Side-chain changes in a helical minibinder for a bacterial phasin domain protein

The target is the phasin domain-containing protein from Bacteria. The site considered here is mostly helical. Small and greasy side chains form a shallow nonpolar surface, bordered by lysine, glutamine and asparagine and ending in a glycine-rich loop. A binder must therefore bury enough nonpolar surface against a face with few deep features, while also satisfying the polar groups around it. The binder is a 70-residue minibinder whose first two helices supply nearly all the contacts. Every structure and outcome described below is computed; none has been measured in an assay.

Target sequence: MSGIDIDAIAGAMLAASKASLQQSWPKVKEYMSAEARKIALTFAQIETLKQQNKISETEAHVLFEMQKNASRAVLLAVKGMGMIAVEQAINAALGAVSEIVNGALGFALI

Starting binder sequence: SVSPFLIQQLEDFDAVIDFVGKALEERDDDDEEADELAEALKDLMKDRADLQRILAEDSDDDDDDDDDHH

Here is the predicted structure of the unmutated complex.
């Protein structure tokens, strides 16, 4: 079983992004919630594949960056969201979980 | 094999591209936010193409016990 708890990771990211987004939160919250879950799932899948020796650190970074870029685009598509607010929210979310995720993986993914 | 994970990601990318593309169609031509969103859409399409290429290679590389490959 994976050492990464998807619900816990997604929840921590969502809480941090909520604090970052403040006044923008009501309009973006459903999208941010879905994206946080997608990112958390990506971490869990990378952990599983790495434990099975099916993915390299370089490949893990590529897959993570792709998911991060996709989530950034979703949030940017929400009316009234600008790039600065989107980047800040994603960075806050990732910052909240970086030690836990990197520790579980055994390398610095984030 | 990483194919189930990559298939899931590819399907999610298609949904995201559709959502972002529709949002872009609703924007005015001179909207600065539309420019940022258009660039994000271009990046998504590039990443999707890369992901599809990785998936095609992984599907062939999903090993069973075939010993006669090159």
């Amino acid at each position: 079983m994976s050492g990464i708890d998807i619900d816990a990771i997604a929840g921590a990211m969502l809480a941090a992004s909520k604090a970052s987004l403040q006044q923008s939160w009501p309009k973006v919250k459903e999208y941010m919630s879905a994206e946080a879950r997608k990112i958390a799932l990506t971490f869990a899948q990378i952990e599983t594949l790495k434990q099975q020796n099916k993915i390299s650190e370089t490949e893990a970074h590529v897959l993570f960056e792709m998911q991060k870029n996709a989530s950034r685009a979703v949030l940017l598509a929400v009316k009234g969201m600008g790039m600065i607010a989107v980047e800040q929210a994603i960075n806050a979310a990732l910052g909240a979980v970086s030690e836990i995720v990197n520790g579980a993986l055994g390398f610095a993914l984030i | 094999s990483v194919s189930p994970f990559l298939i899931q990601q590819l399907e999610d990318f298609d949904a995201v591209i559709d959502f972002v593309g529709k949002a872009l169609e609703e924007r005015d031509d001179d909207d600065e936010e539309a420019d940022e969103l258009a660039e994000a859409l271009k990046d998504l399409m590039k990443d999707r193409a890369d992901l599809q290429r990785i998936l095609a290679e992984d599907s062939d590389d999903d090993d069973d016990d075939d010993d006669d490959h090159h």

In the starting model, binder residues Phe5, Phe13, Val16, Phe19 and Val20 on helix 1 and Leu37, Leu44 and Leu51 on helix 2 cover a target strip running from Leu49 and Leu63 through Met66, Ala70 and Ala73 to Ala77. Binder Asp12 pairs with target Lys38, and binder Asp47 hydrogen-bonds to target Asn69. This design is the first incumbent, and each later design is compared with the incumbent of its moment.

1. The first design combines glutamate 36 to valine with leucine 51 to tryptophan, both on helix 2. In the incumbent, Glu36 touches target Met83 and Leu51 touches target Met66. The design ranks far lower, and the incumbent stays. Val36 keeps Met83 and adds Leu76, while Trp51 reaches Val62, Leu63 and Met66. The added contacts do not explain the large drop; the bulk of tryptophan may be hard to accommodate, but the two changes are not separated.

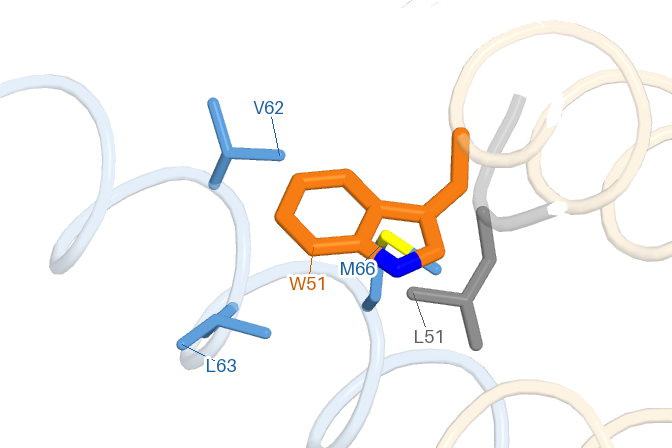
Close-up of leucine 51 to tryptophan, with the old side chain in gray, the new one in orange and target residues Val62, Leu63 and Met66 in blue. The close-ups each come from a single predicted structure, whose polar contacts are dashed; the text goes by what most predictions agree on, which may be fewer bonds.

2. Phenylalanine 13 to tryptophan, on helix 1, is paired with leucine 51 to glutamate. Phe13 lies against target Met66 and Ala70, and Leu51 against Met66. Predicted affinity decreases by a large margin, so neither change is kept. Trp13 and Glu51 still meet the same target residues, although binder Val2 loses Leu49. A likely contributor is the charge that Glu51 places beside nonpolar Met66, but the share owed to Trp13 is unknown.

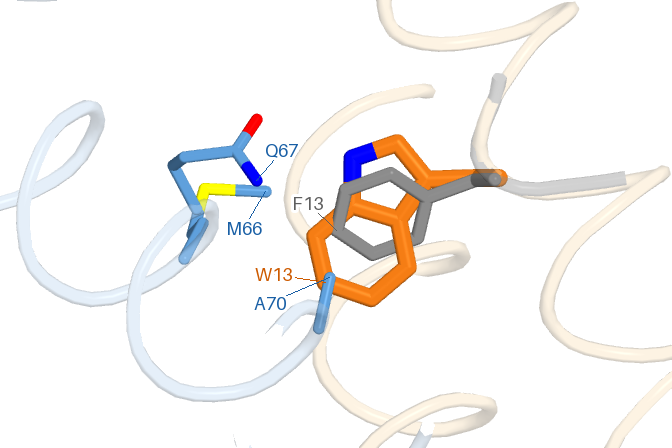
Close-up of phenylalanine 13 to tryptophan, with target residues Met66, Gln67 and Ala70.

3. Two neighbors on helix 1 change together: phenylalanine 19 to tyrosine and valine 20 to tyrosine. Phe19 sits among target Tyr31, Val74 and Ala77, and Val20 rests on Ala73. The result ranks far lower than the incumbent, which remains in place. Neither tyrosine can be placed with confidence, so the new contacts are uncertain. Two added hydroxyl groups, and a much larger side chain at position 20, probably suit this nonpolar patch poorly.

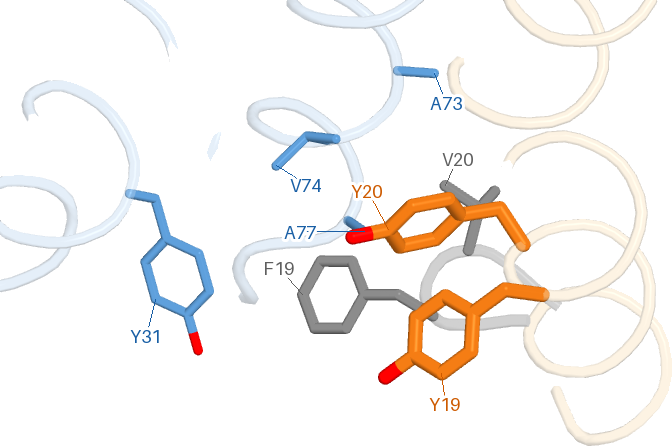
Close-up of valine 20 to tyrosine and phenylalanine 19 to tyrosine, with target residues Tyr31, Ala73, Val74 and Ala77.

4. Here phenylalanine 19 to alanine stands alone, removing the aromatic ring that touches target Tyr31, Val74 and Ala77. A large decrease in predicted affinity follows, and Phe19 is retained. Ala19 makes no steady contact with the target, and binder Ala23 loses Ala77. New contacts elsewhere, from Val16 to Ala70, Arg27 to Lys79 and Glu33 to the backbone of Gly80, do not compensate. The simplest inference is that alanine is too small to replace the lost nonpolar surface.

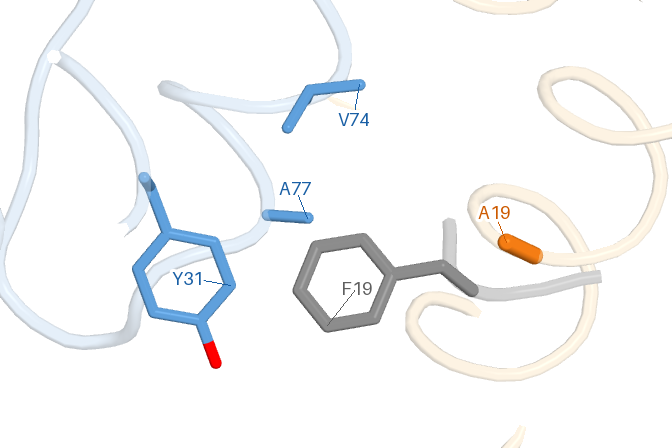
Close-up of phenylalanine 19 to alanine, with target residues Tyr31, Val74 and Ala77.

5. The same position is tested with phenylalanine 19 to histidine, which keeps a ring but makes it smaller and more polar. Phe19 again starts from its contacts with target Tyr31, Val74 and Ala77. This design ranks lower, though not by the margin seen with alanine, and the incumbent is unchanged. His19 grazes only Ala77. Binder Val16 gains Ala70 and Glu33 gains Gly80, but a polar ring seems a weak substitute for phenylalanine here.

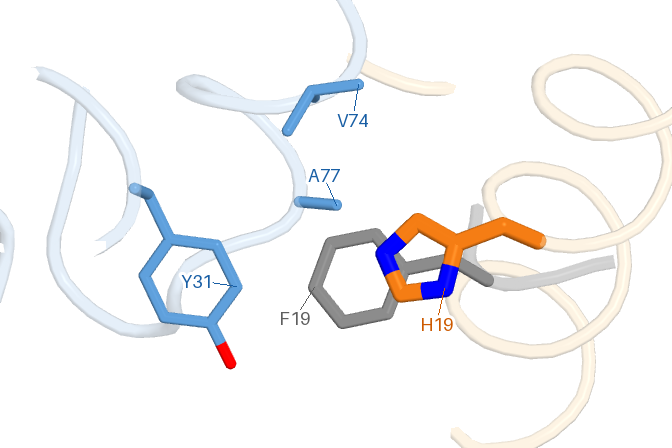
Close-up of phenylalanine 19 to histidine, with target residues Tyr31, Val74 and Ala77.

6. On helix 2, glutamate 33 to alanine is joined by glutamate 36 to threonine. Glu33 has only slight contact with target Gly80 and Met81, whereas Glu36 lies against Met83. Predicted affinity decreases greatly, and both glutamates stay. Ala33 has no steady contact, while Thr36 touches Leu76 as well as Met83. So small a loss of contact does not account for so large a fall, and the pair cannot be divided.

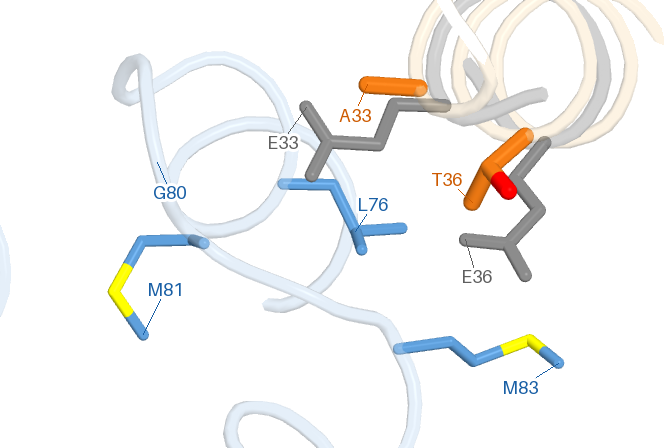
Close-up of glutamate 36 to threonine and glutamate 33 to alanine, with target residues Leu76, Gly80, Met81 and Met83.

7. Aspartate 50 to arginine reverses a charge on helix 2, where Asp50 just reaches target Met66. The design ranks about level with the incumbent, and the change is not adopted. Arg50 makes fuller contact with Met66, as its longer side chain allows. That extra contact appears to be worth little at this position.

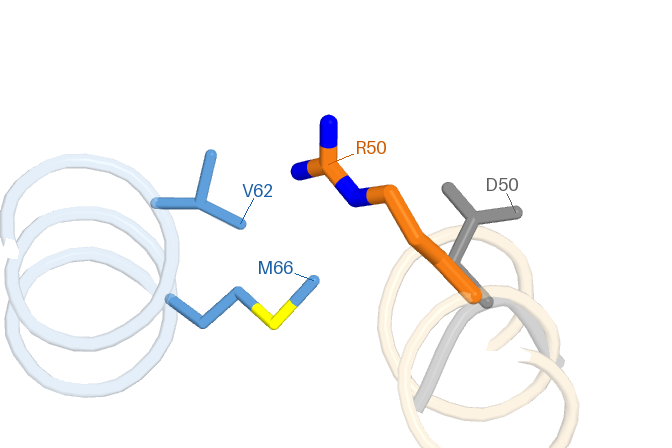
Close-up of aspartate 50 to arginine, with target residues Val62 and Met66.

8. Leucine 6 to histidine alters a helix 1 residue that makes slight contact with target Leu63. Predicted affinity decreases, and Leu6 remains. His6 still only grazes Leu63, while binder Val2 loses its contact with Leu49. Replacing a greasy side chain with a more polar one near two target leucines is a plausible cause.

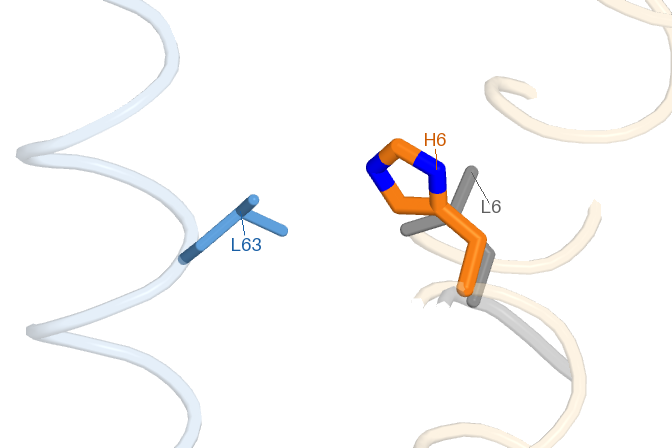
Close-up of leucine 6 to histidine, with target residue Leu63.

9. Aspartate 12 to asparagine removes a negative charge from helix 1. Asp12 contacts target Lys38 and forms a salt bridge with it. This design ranks higher and becomes the incumbent, so Asn12 is carried forward. The salt bridge is gone, but Asn12 still lies against Lys38 and now hydrogen-bonds to both Lys38 and Gln67. A neutral amide may suit this mixed polar edge better than a charge that serves lysine alone.

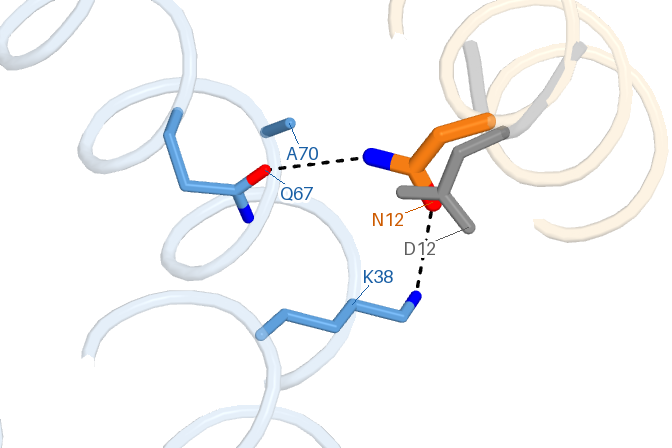
Close-up of aspartate 12 to asparagine, with target residues Lys38, Gln67 and Ala70.

10. Added to Asn12 are glutamine 9 to leucine, on helix 1, and aspartate 29 to proline, in the loop between the helices. Gln9 hydrogen-bonds to target Gln67; Asp29 has no steady target contact. Predicted affinity increases, and the design carrying both changes becomes the incumbent. Leu9 touches Met66, and nearby Leu6 now meets Leu63. Nonpolar contact from Leu9 may help, but Pro29, which touches nothing on the target, could also contribute through the binder's own fold.

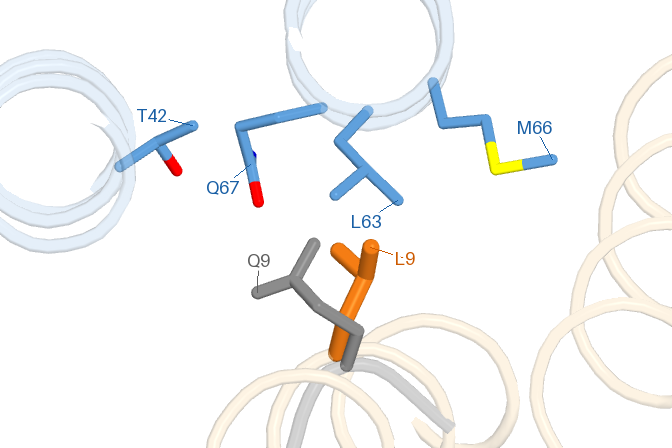
Close-up of glutamine 9 to leucine, with target residues Thr42, Leu63, Met66 and Gln67.

11. Aspartate 62 to valine falls in the acidic tail, where Asp62 has no steady contact with the target. Its rank is practically that of the incumbent, which stays. Val62 of the binder also touches nothing on the target, and the only listed shift is that Glu36 loses Leu76. Distance from the interface is the likely reason for the small effect.

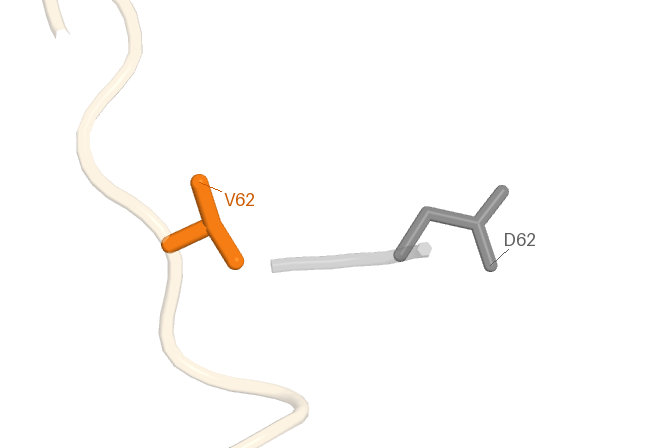
Close-up of aspartate 62 to valine, with the old binder laid onto the new pose and no target residue close enough to be drawn.

12. Glutamate 32 to arginine and aspartate 43 to threonine are made together on helix 2; neither original residue steadily touches the target. Predicted affinity is essentially unchanged, and neither change is kept. Arg32 remains without contact, while Thr43 meets target Asn69. Binder Ala40 gains Ala73, but Asn12 loses its hydrogen bond to Gln67, so gains and losses may roughly cancel.

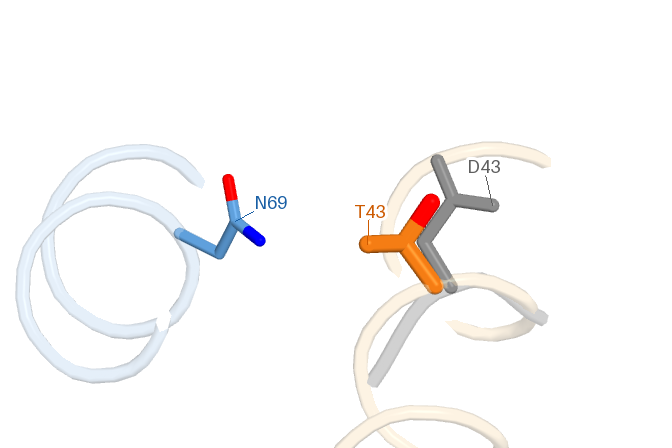
Close-up of aspartate 43 to threonine, with target residue Asn69.

13. Glutamate 36 to leucine is combined with leucine 44 to glutamate. In the incumbent, Glu36 touches target Leu76 and Met83 and hydrogen-bonds to the backbone of Met83, while Leu44 covers Ala70 and Ala73. The combination ranks lower, and the incumbent holds. Leu36 keeps only Met83. Glu44 retains both alanines, adds Asn69 and hydrogen-bonds to the backbone of Ala70. Even so, a charge over the alanine patch is probably unfavorable, though the lost Glu36 interactions may matter too.

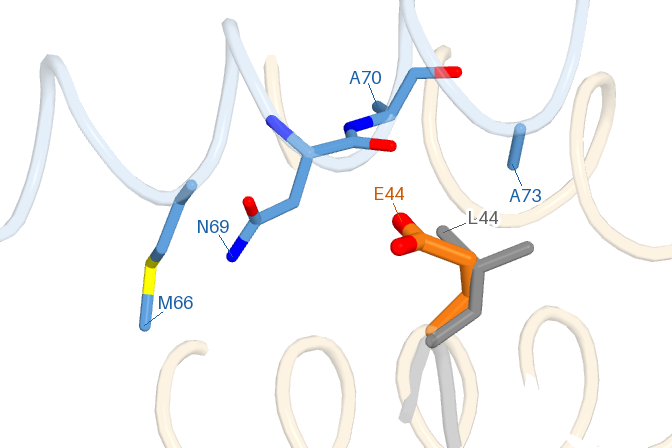
Close-up of leucine 44 to glutamate, with target residues Met66, Asn69, Ala70 and Ala73.

14. This design shortens two side chains: valine 2 to alanine and glutamate 36 to aspartate. Val2 touches target Leu49, Lys54 and Ile55; Glu36 makes the contacts just described. No clear difference in predicted affinity results, and the incumbent stays. Ala2 keeps only Leu49, and Asp36 only Met83, as expected of smaller side chains. The loss of these contacts seems to cost little in this pairing.

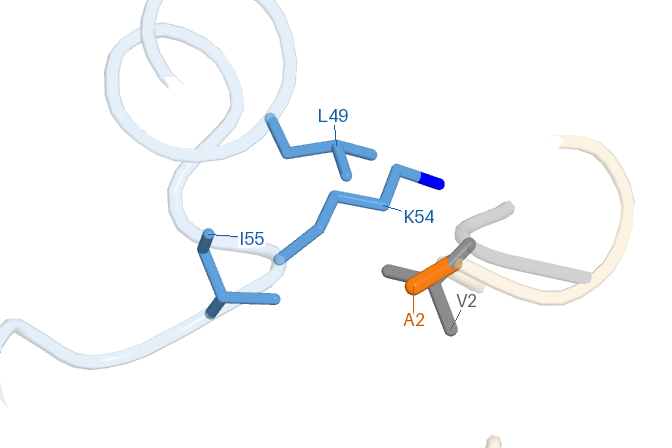
Close-up of valine 2 to alanine, with target residues Leu49, Lys54 and Ile55.

15. Glutamate 33 to lysine reverses the charge beside the target's glycine-rich loop, where Glu33 touches Gly80. The two designs rank about equally, so Glu33 is kept. Lys33 hydrogen-bonds to the backbone of Gly80 and touches Met81 and Gly82. Meanwhile binder Arg27 loses Lys79 and Glu36 loses Leu76, which may offset the gain.

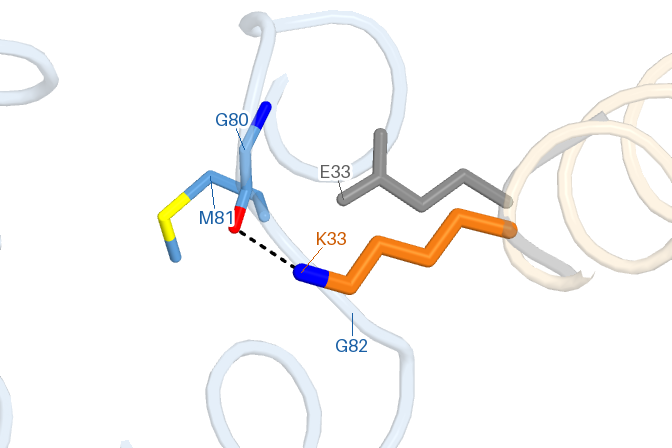
Close-up of glutamate 33 to lysine, with target residues Gly80, Met81 and Gly82.

16. Valine 2 to leucine enlarges the residue that touches target Leu49, Lys54 and Ile55. Predicted affinity again stays about the same, and Val2 is retained. Leu2 keeps Leu49 and Ile55 but not Lys54. Elsewhere, Phe5 gains Ile46, Gln8 hydrogen-bonds to Gln45 and Leu9 gains Leu63, while Glu36 loses both Leu76 and Met83. The extra nonpolar bulk brings no clear net benefit.

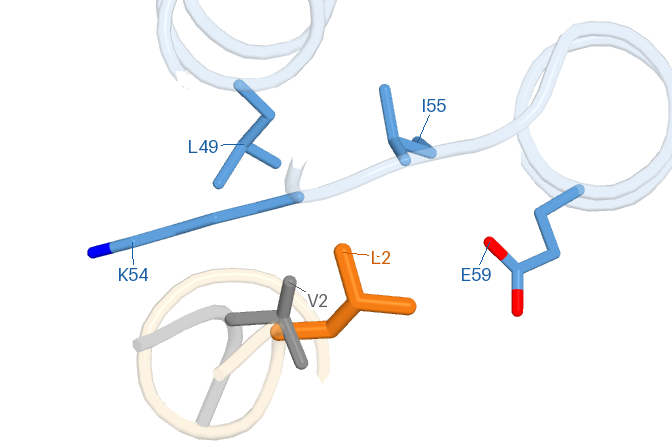
Close-up of valine 2 to leucine, with target residues Leu49, Lys54, Ile55 and Glu59.

The best design overall is the one from paragraph 10, which carries Leu9, Asn12 and Pro29 and ranks higher than the starting design.

Final binder sequence: SVSPFLIQLLENFDAVIDFVGKALEERDPDDEEADELAEALKDLMKDRADLQRILAEDSDDDDDDDDDHH

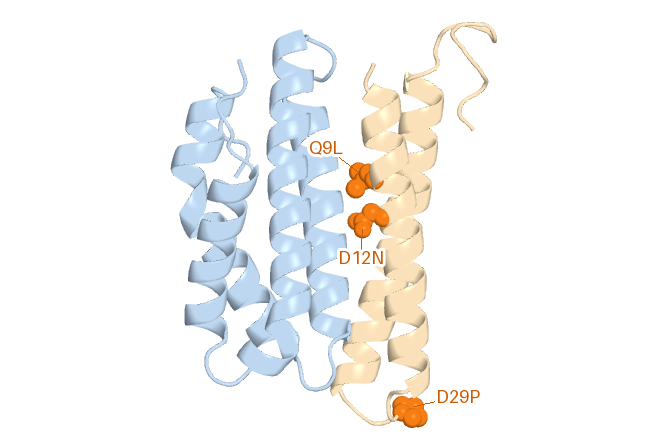
The whole final complex, with the target in pale blue, the binder in pale orange and the side chains that differ from the start shown as orange spheres.

What the predictions favor is a nonpolar core with selective polar contacts at its edge. Position 19 gives the clearest lesson: it favors phenylalanine, large and fully nonpolar, against target Tyr31, Val74 and Ala77, since alanine and histidine each rank lower alone and tyrosine does so alongside a second change. Leucine is favored at position 6 over histidine. Leucines 44 and 51 also look worth keeping over the target's alanines and Met66, but their replacements were tested only in pairs, as were those of Phe13 and Val20. At position 12, near Lys38 and Gln67, a neutral side chain able to hydrogen-bond to both is preferred to aspartate. Leucine at position 9 is promising beside Met66, though its effect is not separated from that of Pro29. Position 2 tolerates valine or leucine, and probably alanine; positions 33 and 50 accept a reversed charge. Position 36 remains unresolved, because every change there came with another. The main things to avoid are shrinking or adding polarity to Phe19, placing charge over the nonpolar strip, and assuming that more contacts must mean stronger predicted binding.